# Nanobody variants against Nocardia NIPSNAP

The target is NIPSNAP from Nocardia.

Target sequence: MTTTVTVIDEIAVPRERVEEWSRRWRSDYLPGAGDRGMRVIRQCRGFTSADTVTLLIQWELPGIYEFYRMRAAAGADDGVSRFWQWTDSLAVARSRRVLEEVR

Starting nanobody sequence: EVQLVESGGGLVQPGGSLRLSCAASGFTFDLSDGIGWVRRAPGKGEELVARLSLSFGTTSYADSVKGRFTISADISKNTAYLQMNSLRVEDTAVYYCAKSSLGNFRSLSALDYWGQGTLVTVSS

Folding the sequences together gives this model.
């Protein structure tokens, strides 16, 4: 039985860069992530009263083999590398958690 | 007991190659973890020479070692590696394997667990 994999991205960005980052994520990253098998389940944002806002994106993949295949495909895609390099030029921090679903 | 144990250090001539291993015991590397290699040369501070994010599968290197060193991991063997090519005298140091629960860590302060280190000596 294949257990669903949950991926949680947290990106901490300066408040003034939230709209820009979100726009570029949606246009430059999201379509390719979908092609690699990552489906968006949820998006959340920290309260904008803070100087640094955390953006949270929850993804789902069917199983661990699909995760490894996705990671390999992402590693081979220069567009993915450029997106994260750009993110790192403005983000305070970012992380990705890889979890299995518990029923 | 959580442990990181480095091996593979030794004496090597300039221009030579060496592969360091870092075996984890008491825990399994988590795909959310980050792995780092840190070196301390005689009389010098700690330098983070290589980083690996297991979730992203991405690596980063200090400028001093770019193009010569490669970090990798084999999850099935619960082991991380540092391949060191084109070694120079200035690469002489004790090399430490370390782990962070922040997979995309950027500084030494995020490293939660450290191994005991393995000595690499580059000398003719």
């Amino acid at each position: 039985m294949t257990t669903t994999v949950t991926v949680i991205d947290e990106i901490a960005v300066p408040r003034e860069r939230v709209e820009e980052w979100s726009r570029r994520w949606r246009s430059d990253y999201l379509p390719g992530a979908g092609d690699r098998g990552m489906r968006v389940i949820r998006q959340c944002r920290g309260f904008t009263s803070a100087d640094t806002v955390t953006l949270l994106i929850q993804w789902e993949l069917p199983g661990i083999y699909e995760f490894y295949r996705m990671r390999a495909a992402a590693g081979a895609d220069d567009g993915v590398s450029r997106f994260w390099q750009w993110t790192d030029s403005l983000a305070v921090a970012r992380s990705r958690r890889v979890l299995e679903e518990v029923r | 007991e959580v442990q990181l144990v480095e091996s593979g250090g030794g004496l090597v001539q300039p221009g030579g190659s060496l592969r360091l291993s870092c075996a984890a015991s008491g825990f399994t590397f988590d795909l959310s973890d980050g792995i780092g290699w840190v070196r301390r040369a005689p009389g010098k501070g700690e330098e983070l020479v290589a980083r690996l994010s297991l979730s992203f599968g991405t690596t980063s290197y200090a400028d001093s070692v770019k193009g010569r060193f490669t970090i990798s991991a084999d999850i099935s063997k619960n082991t991380a590696y540092l391949q060191m090519n084109s070694l120079r005298v200035e690469d002489t140091a004790v090399y430490y394997c370390a782990k962070s629960s922040l997979g995309n860590f950027r500084s030494l302060s995020a490293l939660d667990y450290w191994g005991q280190g393995t000595l690499v000596t580059v000398s003719s």

All structures and binding outcomes here are computed predictions, not measurements.

## Step 1: Tyrosine in place of Leu31, glutamine in place of Asn104

Think of tyrosine in place of binder Leu31 and glutamine in place of Asn104 (numbered sequentially) as a large predicted downgrade to binding. In the starting template, Leu31 in CDR1 rests against target Phe67, Tyr68 and Val98, while Asn104 in CDR3 meets target Arg94. The variant cannot be placed reliably, and this step does not separate the two mutations.

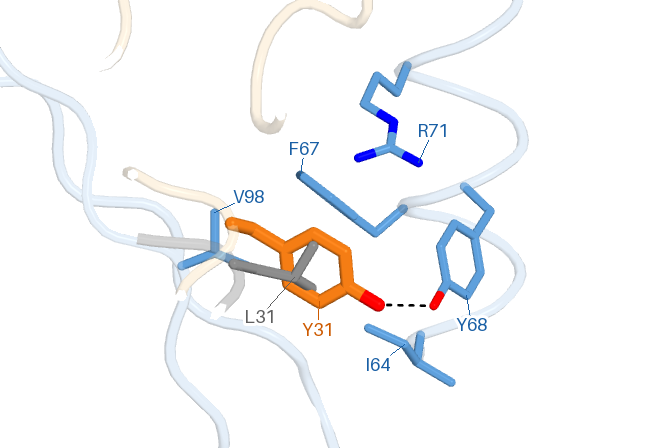
Tyrosine in place of Leu31 near target Phe67, Tyr68 and Val98, with the old side chain gray, the new orange and target residues blue. Only one of the repeated predictions is pictured each time, with dashes for its possible hydrogen bonds; only those that persist from model to model count as bonds in the text.

## Step 2: Arginine in place of Asn104

Carrying arginine in place of Asn104, the modelled complex appears about as stable as the template. Arg104 forms a salt bridge with target Asp88 but lies against the like-charged target Arg94. Binder Arg106 loses its own bridge to Asp88, and binder Phe56 its contact with Arg94. Gains and losses plausibly cancel, and the template stays.

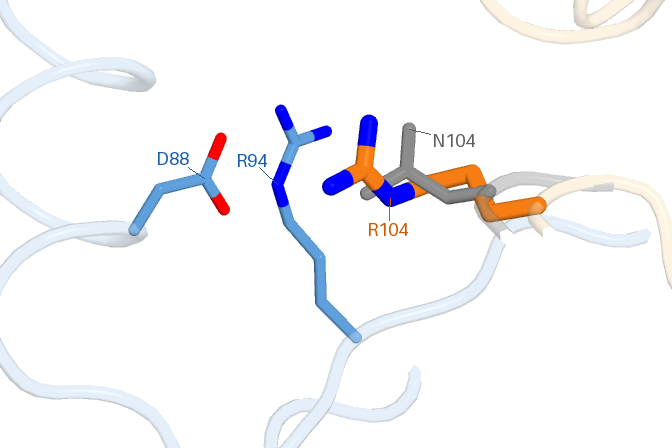
Arginine in place of Asn104, beside target Asp88 and Arg94.

## Step 3: Valine in place of Leu31

With valine in place of Leu31, predicted engagement of the target is far worse than the template's. No dependable binding mode emerges. Valine is hydrophobic but shorter, and may not reach the target's Phe67, Tyr68 and Val98 as leucine does.

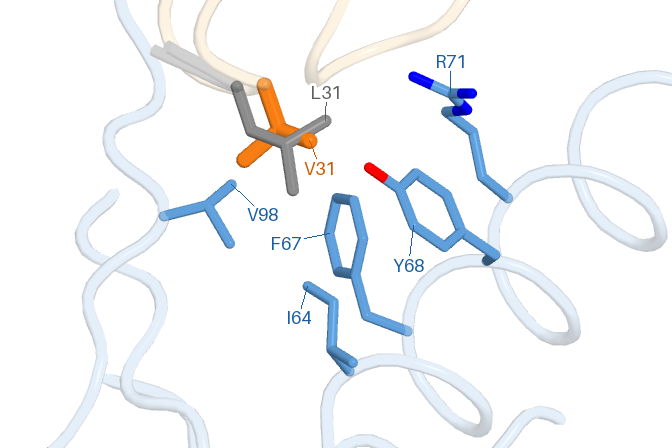
Valine in place of Leu31, near target Phe67, Tyr68 and Val98.

## Step 4: Isoleucine in place of Phe56

Isoleucine in place of Phe56 makes predicted binding much weaker. The CDR2 phenylalanine lies against target Trp84, Arg94 and Arg96, whereas the variant's position is uncertain. A flat ring suits tryptophan and arginine neighbours, and a branched aliphatic chain probably cannot reproduce that fit.

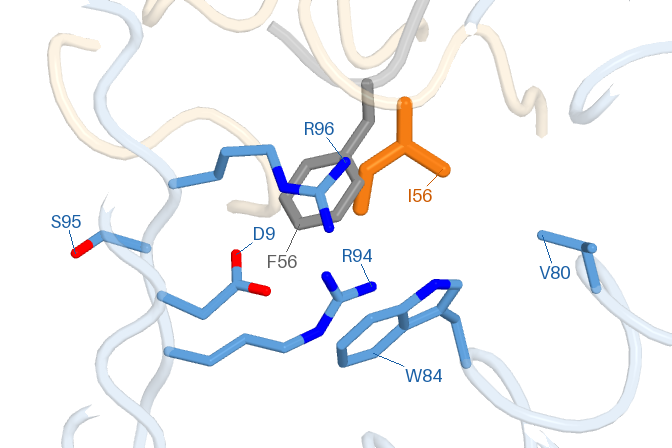
Isoleucine in place of Phe56, near target Trp84, Arg94 and Arg96.

## Step 5: Tryptophan in place of Ser55

In the variant with tryptophan in place of Ser55, the binder's predicted hold is much weaker. Ser55 in CDR2 sits against target Arg96 and hydrogen-bonds to its backbone. Tryptophan yields no trustworthy arrangement, perhaps because so close an approach leaves no room for it.

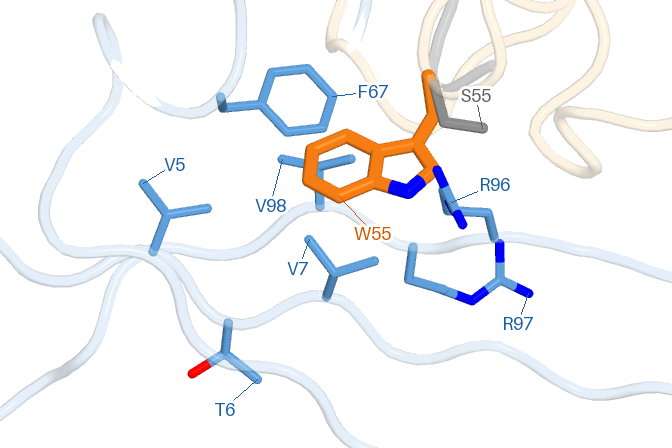
Tryptophan in place of Ser55, overlaid on the template's pose near target Phe67, Arg96 and Val98.

## Step 6: Glutamine in place of Ser32, aspartate in place of Phe56

Think of glutamine in place of Ser32 and aspartate in place of Phe56 as a severe downgrade to modelled binding. The pair removes both the CDR2 ring and a CDR1 hydroxyl bonded to the backbone of target Val98. The complex is poorly defined, and either mutation could be responsible.

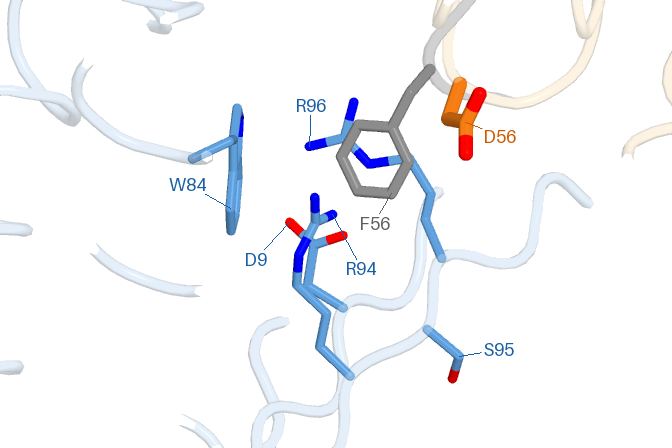
Aspartate in place of Phe56, near target Asp9, Trp84 and Arg94.

## Step 7: Threonine in place of Ser32

Carrying threonine in place of Ser32, the computed complex appears roughly as stable as the template. Thr32 keeps no consistent contact, and the bonds from binder positions 32 and 55 to the target backbone disappear. In apparent compensation, binder Thr58 meets target Trp84, and binder Thr58 and Asn104 both hydrogen-bond to target Arg94. The mutation is not kept.

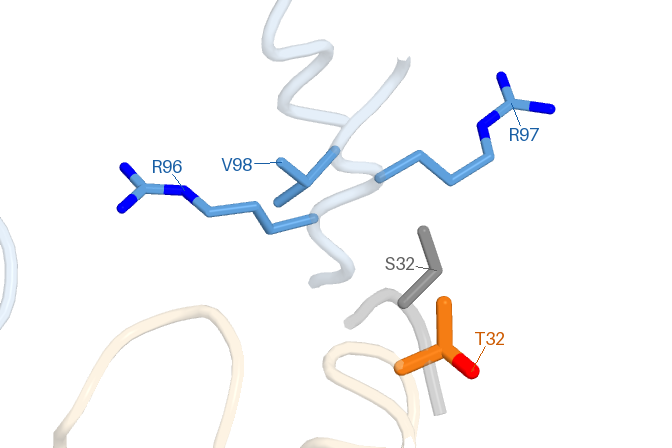
Threonine in place of Ser32, beside target Arg96, Arg97 and Val98.

## Step 8: Aspartate in place of Phe56

With aspartate alone in place of Phe56, the target is predicted to be engaged far worse than by the template. Placement is again unreliable, so this mutation could by itself account for step 6. Despite the nearby target Arg94 and Arg96, a negative charge seems no substitute for the ring's packing.

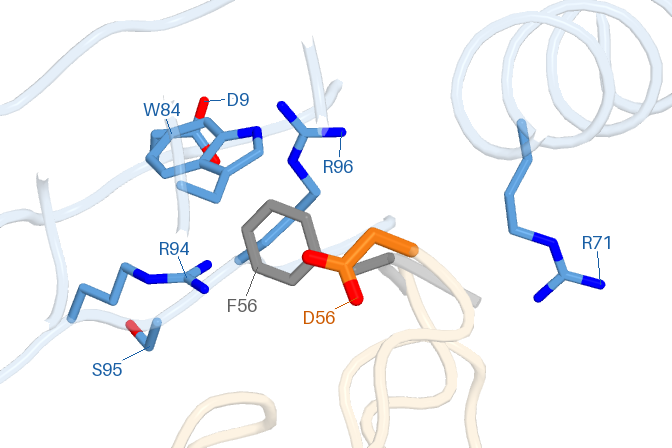
Aspartate in place of Phe56, near target Trp84, Arg94 and Arg96.

## Step 9: Tyrosine in place of Phe105, lysine in place of Arg106

Tyrosine in place of Phe105 with lysine in place of Arg106 makes predicted binding stronger, and both CDR3 mutations enter the template. Phe105 has no lasting contact, while Tyr105 grazes target Arg94. Lys106 trades arginine's salt bridge with target Asp88 for hydrogen bonds to the backbone of target Asp88 and Ala91. Its compact amino group may suit those carbonyls, but neither mutation is tested alone.

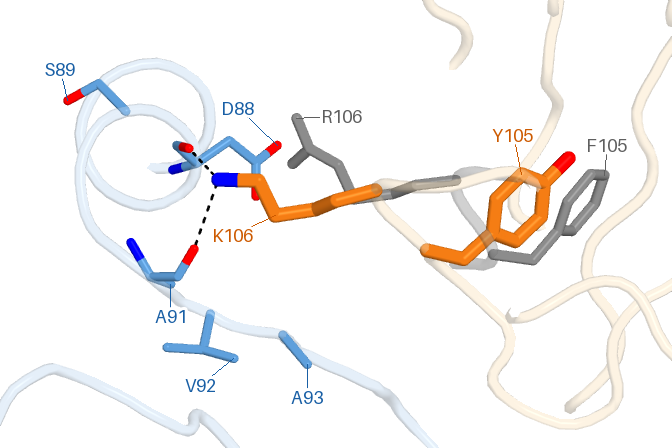
Tyrosine in place of Phe105 and lysine in place of Arg106, near target Asp88 and Ala91.

## Step 10: Tyrosine in place of Leu31

In the variant with tyrosine in place of Leu31, the computed hold is far weaker than the new template's. Leucine's hydrophobic contacts give way to an uncertain complex, this time with Asn104 intact. Since both the larger tyrosine and the smaller valine fare badly, the patch appears selective for shape.

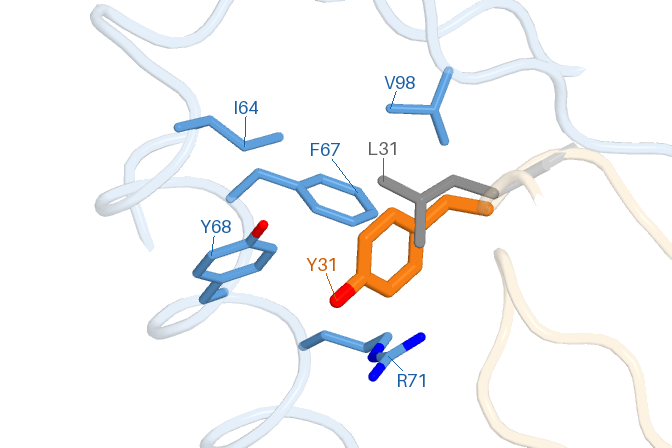
Tyrosine in place of Leu31, near target Ile64, Phe67, Tyr68 and Val98.

## Step 11: Phenylalanine in place of Ser55

Think of phenylalanine in place of Ser55 as a major downgrade to expected binding. Serine's hydroxyl, bonded to target Arg96, is gone, and no convincing binding mode remains. As with tryptophan, crowding is a likely cause.

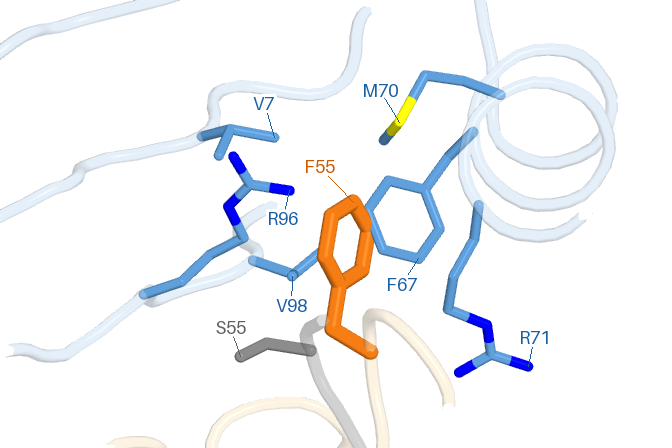
Phenylalanine in place of Ser55, overlaid on the template's pose near target Phe67, Met70 and Arg96.

## Step 12: Tyrosine in place of Asn104

Carrying tyrosine in place of Asn104, the modelled complex appears more stable than the template, and the mutation is kept. Asn104 only brushes target Arg94 and Ser95. Tyr104 lies against target Asp88 and Arg94, hydrogen-bonds to the backbone of Asp88, and pairs its own backbone with that of Arg94.

Elsewhere, binder Phe56 reaches target Asp9, while binder Thr58 contacts target Trp84 and hydrogen-bonds to target Arg94. The ring may help seat CDR3 and CDR2 together around that arginine.

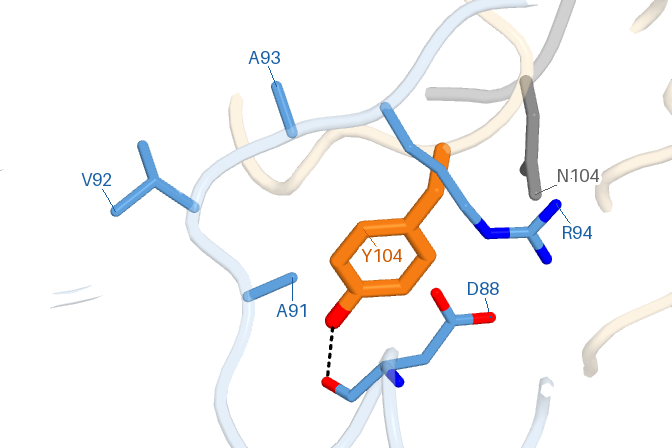
Tyrosine in place of Asn104, beside target Asp88, Val92 and Arg94.

## Step 13: Glutamate in place of Tyr104

With glutamate in place of Tyr104, predicted engagement is worse than the template's. Glu104 still touches target Arg94 but forms no salt bridge. Tyrosine's hydrogen bonds disappear, as do the contacts just gained by binder Phe56 and Thr58. Loss of the ring, and possibly repulsion from target Asp88, may explain the decline.

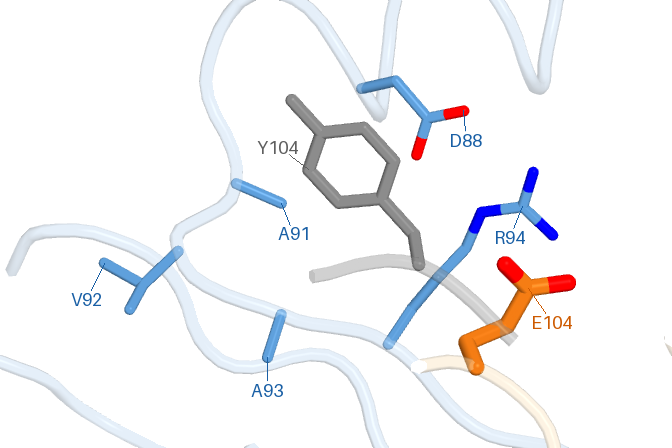
Glutamate in place of Tyr104, near target Asp88 and Arg94.

## Step 14: Tryptophan in place of Ser55

Tryptophan in place of Ser55 makes computed binding much weaker on this template too. Where serine holds the backbone of target Arg96, tryptophan again leaves the binder without a reliable position. The remodelled CDR3 apparently cannot offset bulk here.

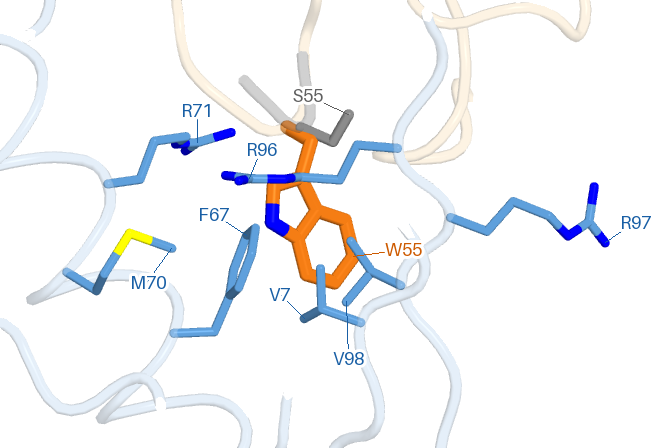
Tryptophan in place of Ser55, overlaid on the template's pose near target Phe67, Arg71 and Arg96.

## Step 15: Glycine in place of Ser55

In the variant with glycine in place of Ser55, the binder's predicted hold is stronger, and this becomes the template. Serine's packing and side-chain hydrogen bond are lost, but Gly55 bonds to target Arg96 through its own backbone. Glycine may allow a closer approach or an easier loop turn, consistent with the poor results for large rings.

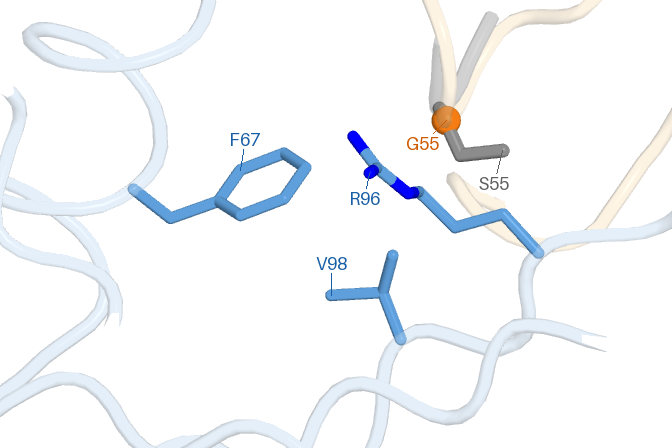
Glycine in place of Ser55, near target Phe67, Arg96 and Val98.

## Step 16: Histidine in place of Tyr104

Think of histidine in place of Tyr104 as a large predicted downgrade. His104 hydrogen-bonds to target Asp88 and touches target Arg94, but loses the template's packing against target Asp88 and Val92. Binder positions 103 and 104 both lose their backbone pairing with Arg94, although binder Lys106 regains a bond to the Asp88 backbone. The smaller ring may be unable to keep the loop aligned.

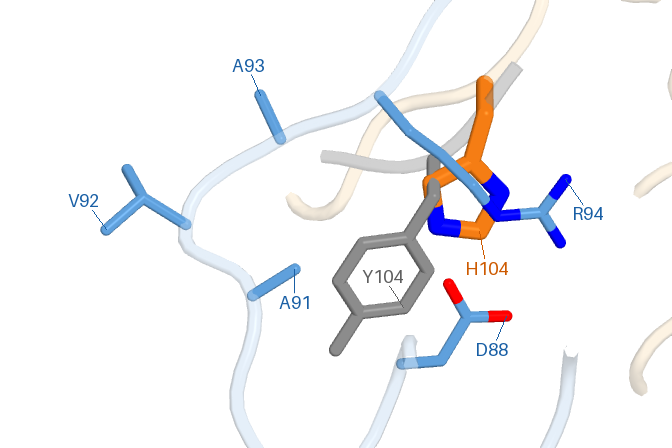
Histidine in place of Tyr104, near target Asp88, Val92 and Arg94.

## Step 17: Arginine in place of Leu54, proline in place of Phe56

Carrying arginine in place of Leu54 and proline in place of Phe56, the modelled complex appears far less stable than the template. Its geometry is uncertain. The Leu54 backbone normally bonds to target Arg71, which another arginine might repel, while proline removes the aromatic ring and constrains CDR2. Their effects cannot be separated.

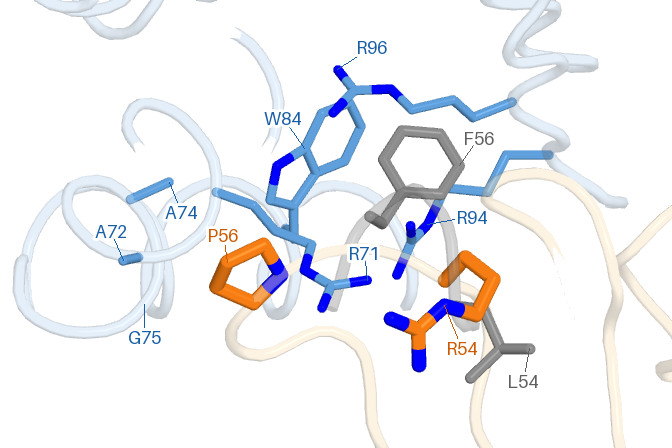
Arginine in place of Leu54 and proline in place of Phe56, overlaid on the template's pose near target Arg71, Trp84 and Arg94.

## The final design and the target's preferences

The best design comes from step 15. It carries Gly55, Tyr104, Tyr105 and Lys106, has a confidently modelled interface, and ranks far above the start in predicted binding.

Final sequence: EVQLVESGGGLVQPGGSLRLSCAASGFTFDLSDGIGWVRRAPGKGEELVARLSLGFGTTSYADSVKGRFTISADISKNTAYLQMNSLRVEDTAVYYCAKSSLGYYKSLSALDYWGQGTLVTVSS

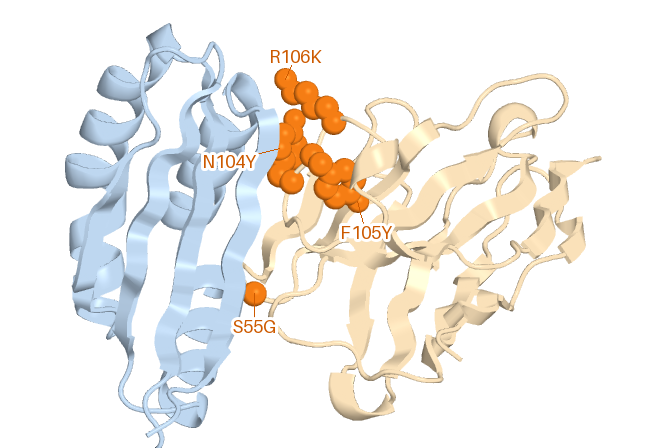
The final complex, with the target pale blue, the binder pale orange and side chains that differ from the start as orange spheres.

The predictions favor leucine at binder position 31 against target Phe67, Tyr68 and Val98, and phenylalanine at 56 against target Trp84, Arg94 and Arg96. Binder position 55 does best with glycine, and 104 with a tyrosine spanning target Asp88, Val92 and Arg94. Binder Tyr105 and Lys106 are supported only as a pair.

Hydrogen bonds, mostly involving backbone, complete the interface: binder Ser32 to target Val98, Leu54 to target Arg71, Gly55 to target Arg96, and Thr58, Gly103 and Tyr104 to target Arg94.

The predictions disfavor valine or tyrosine at binder position 31, large rings at 55, loss of the ring at 56, and glutamate or histidine in place of Tyr104. Around this target's arginines, they favor aromatic packing and backbone pairing over added negative charge.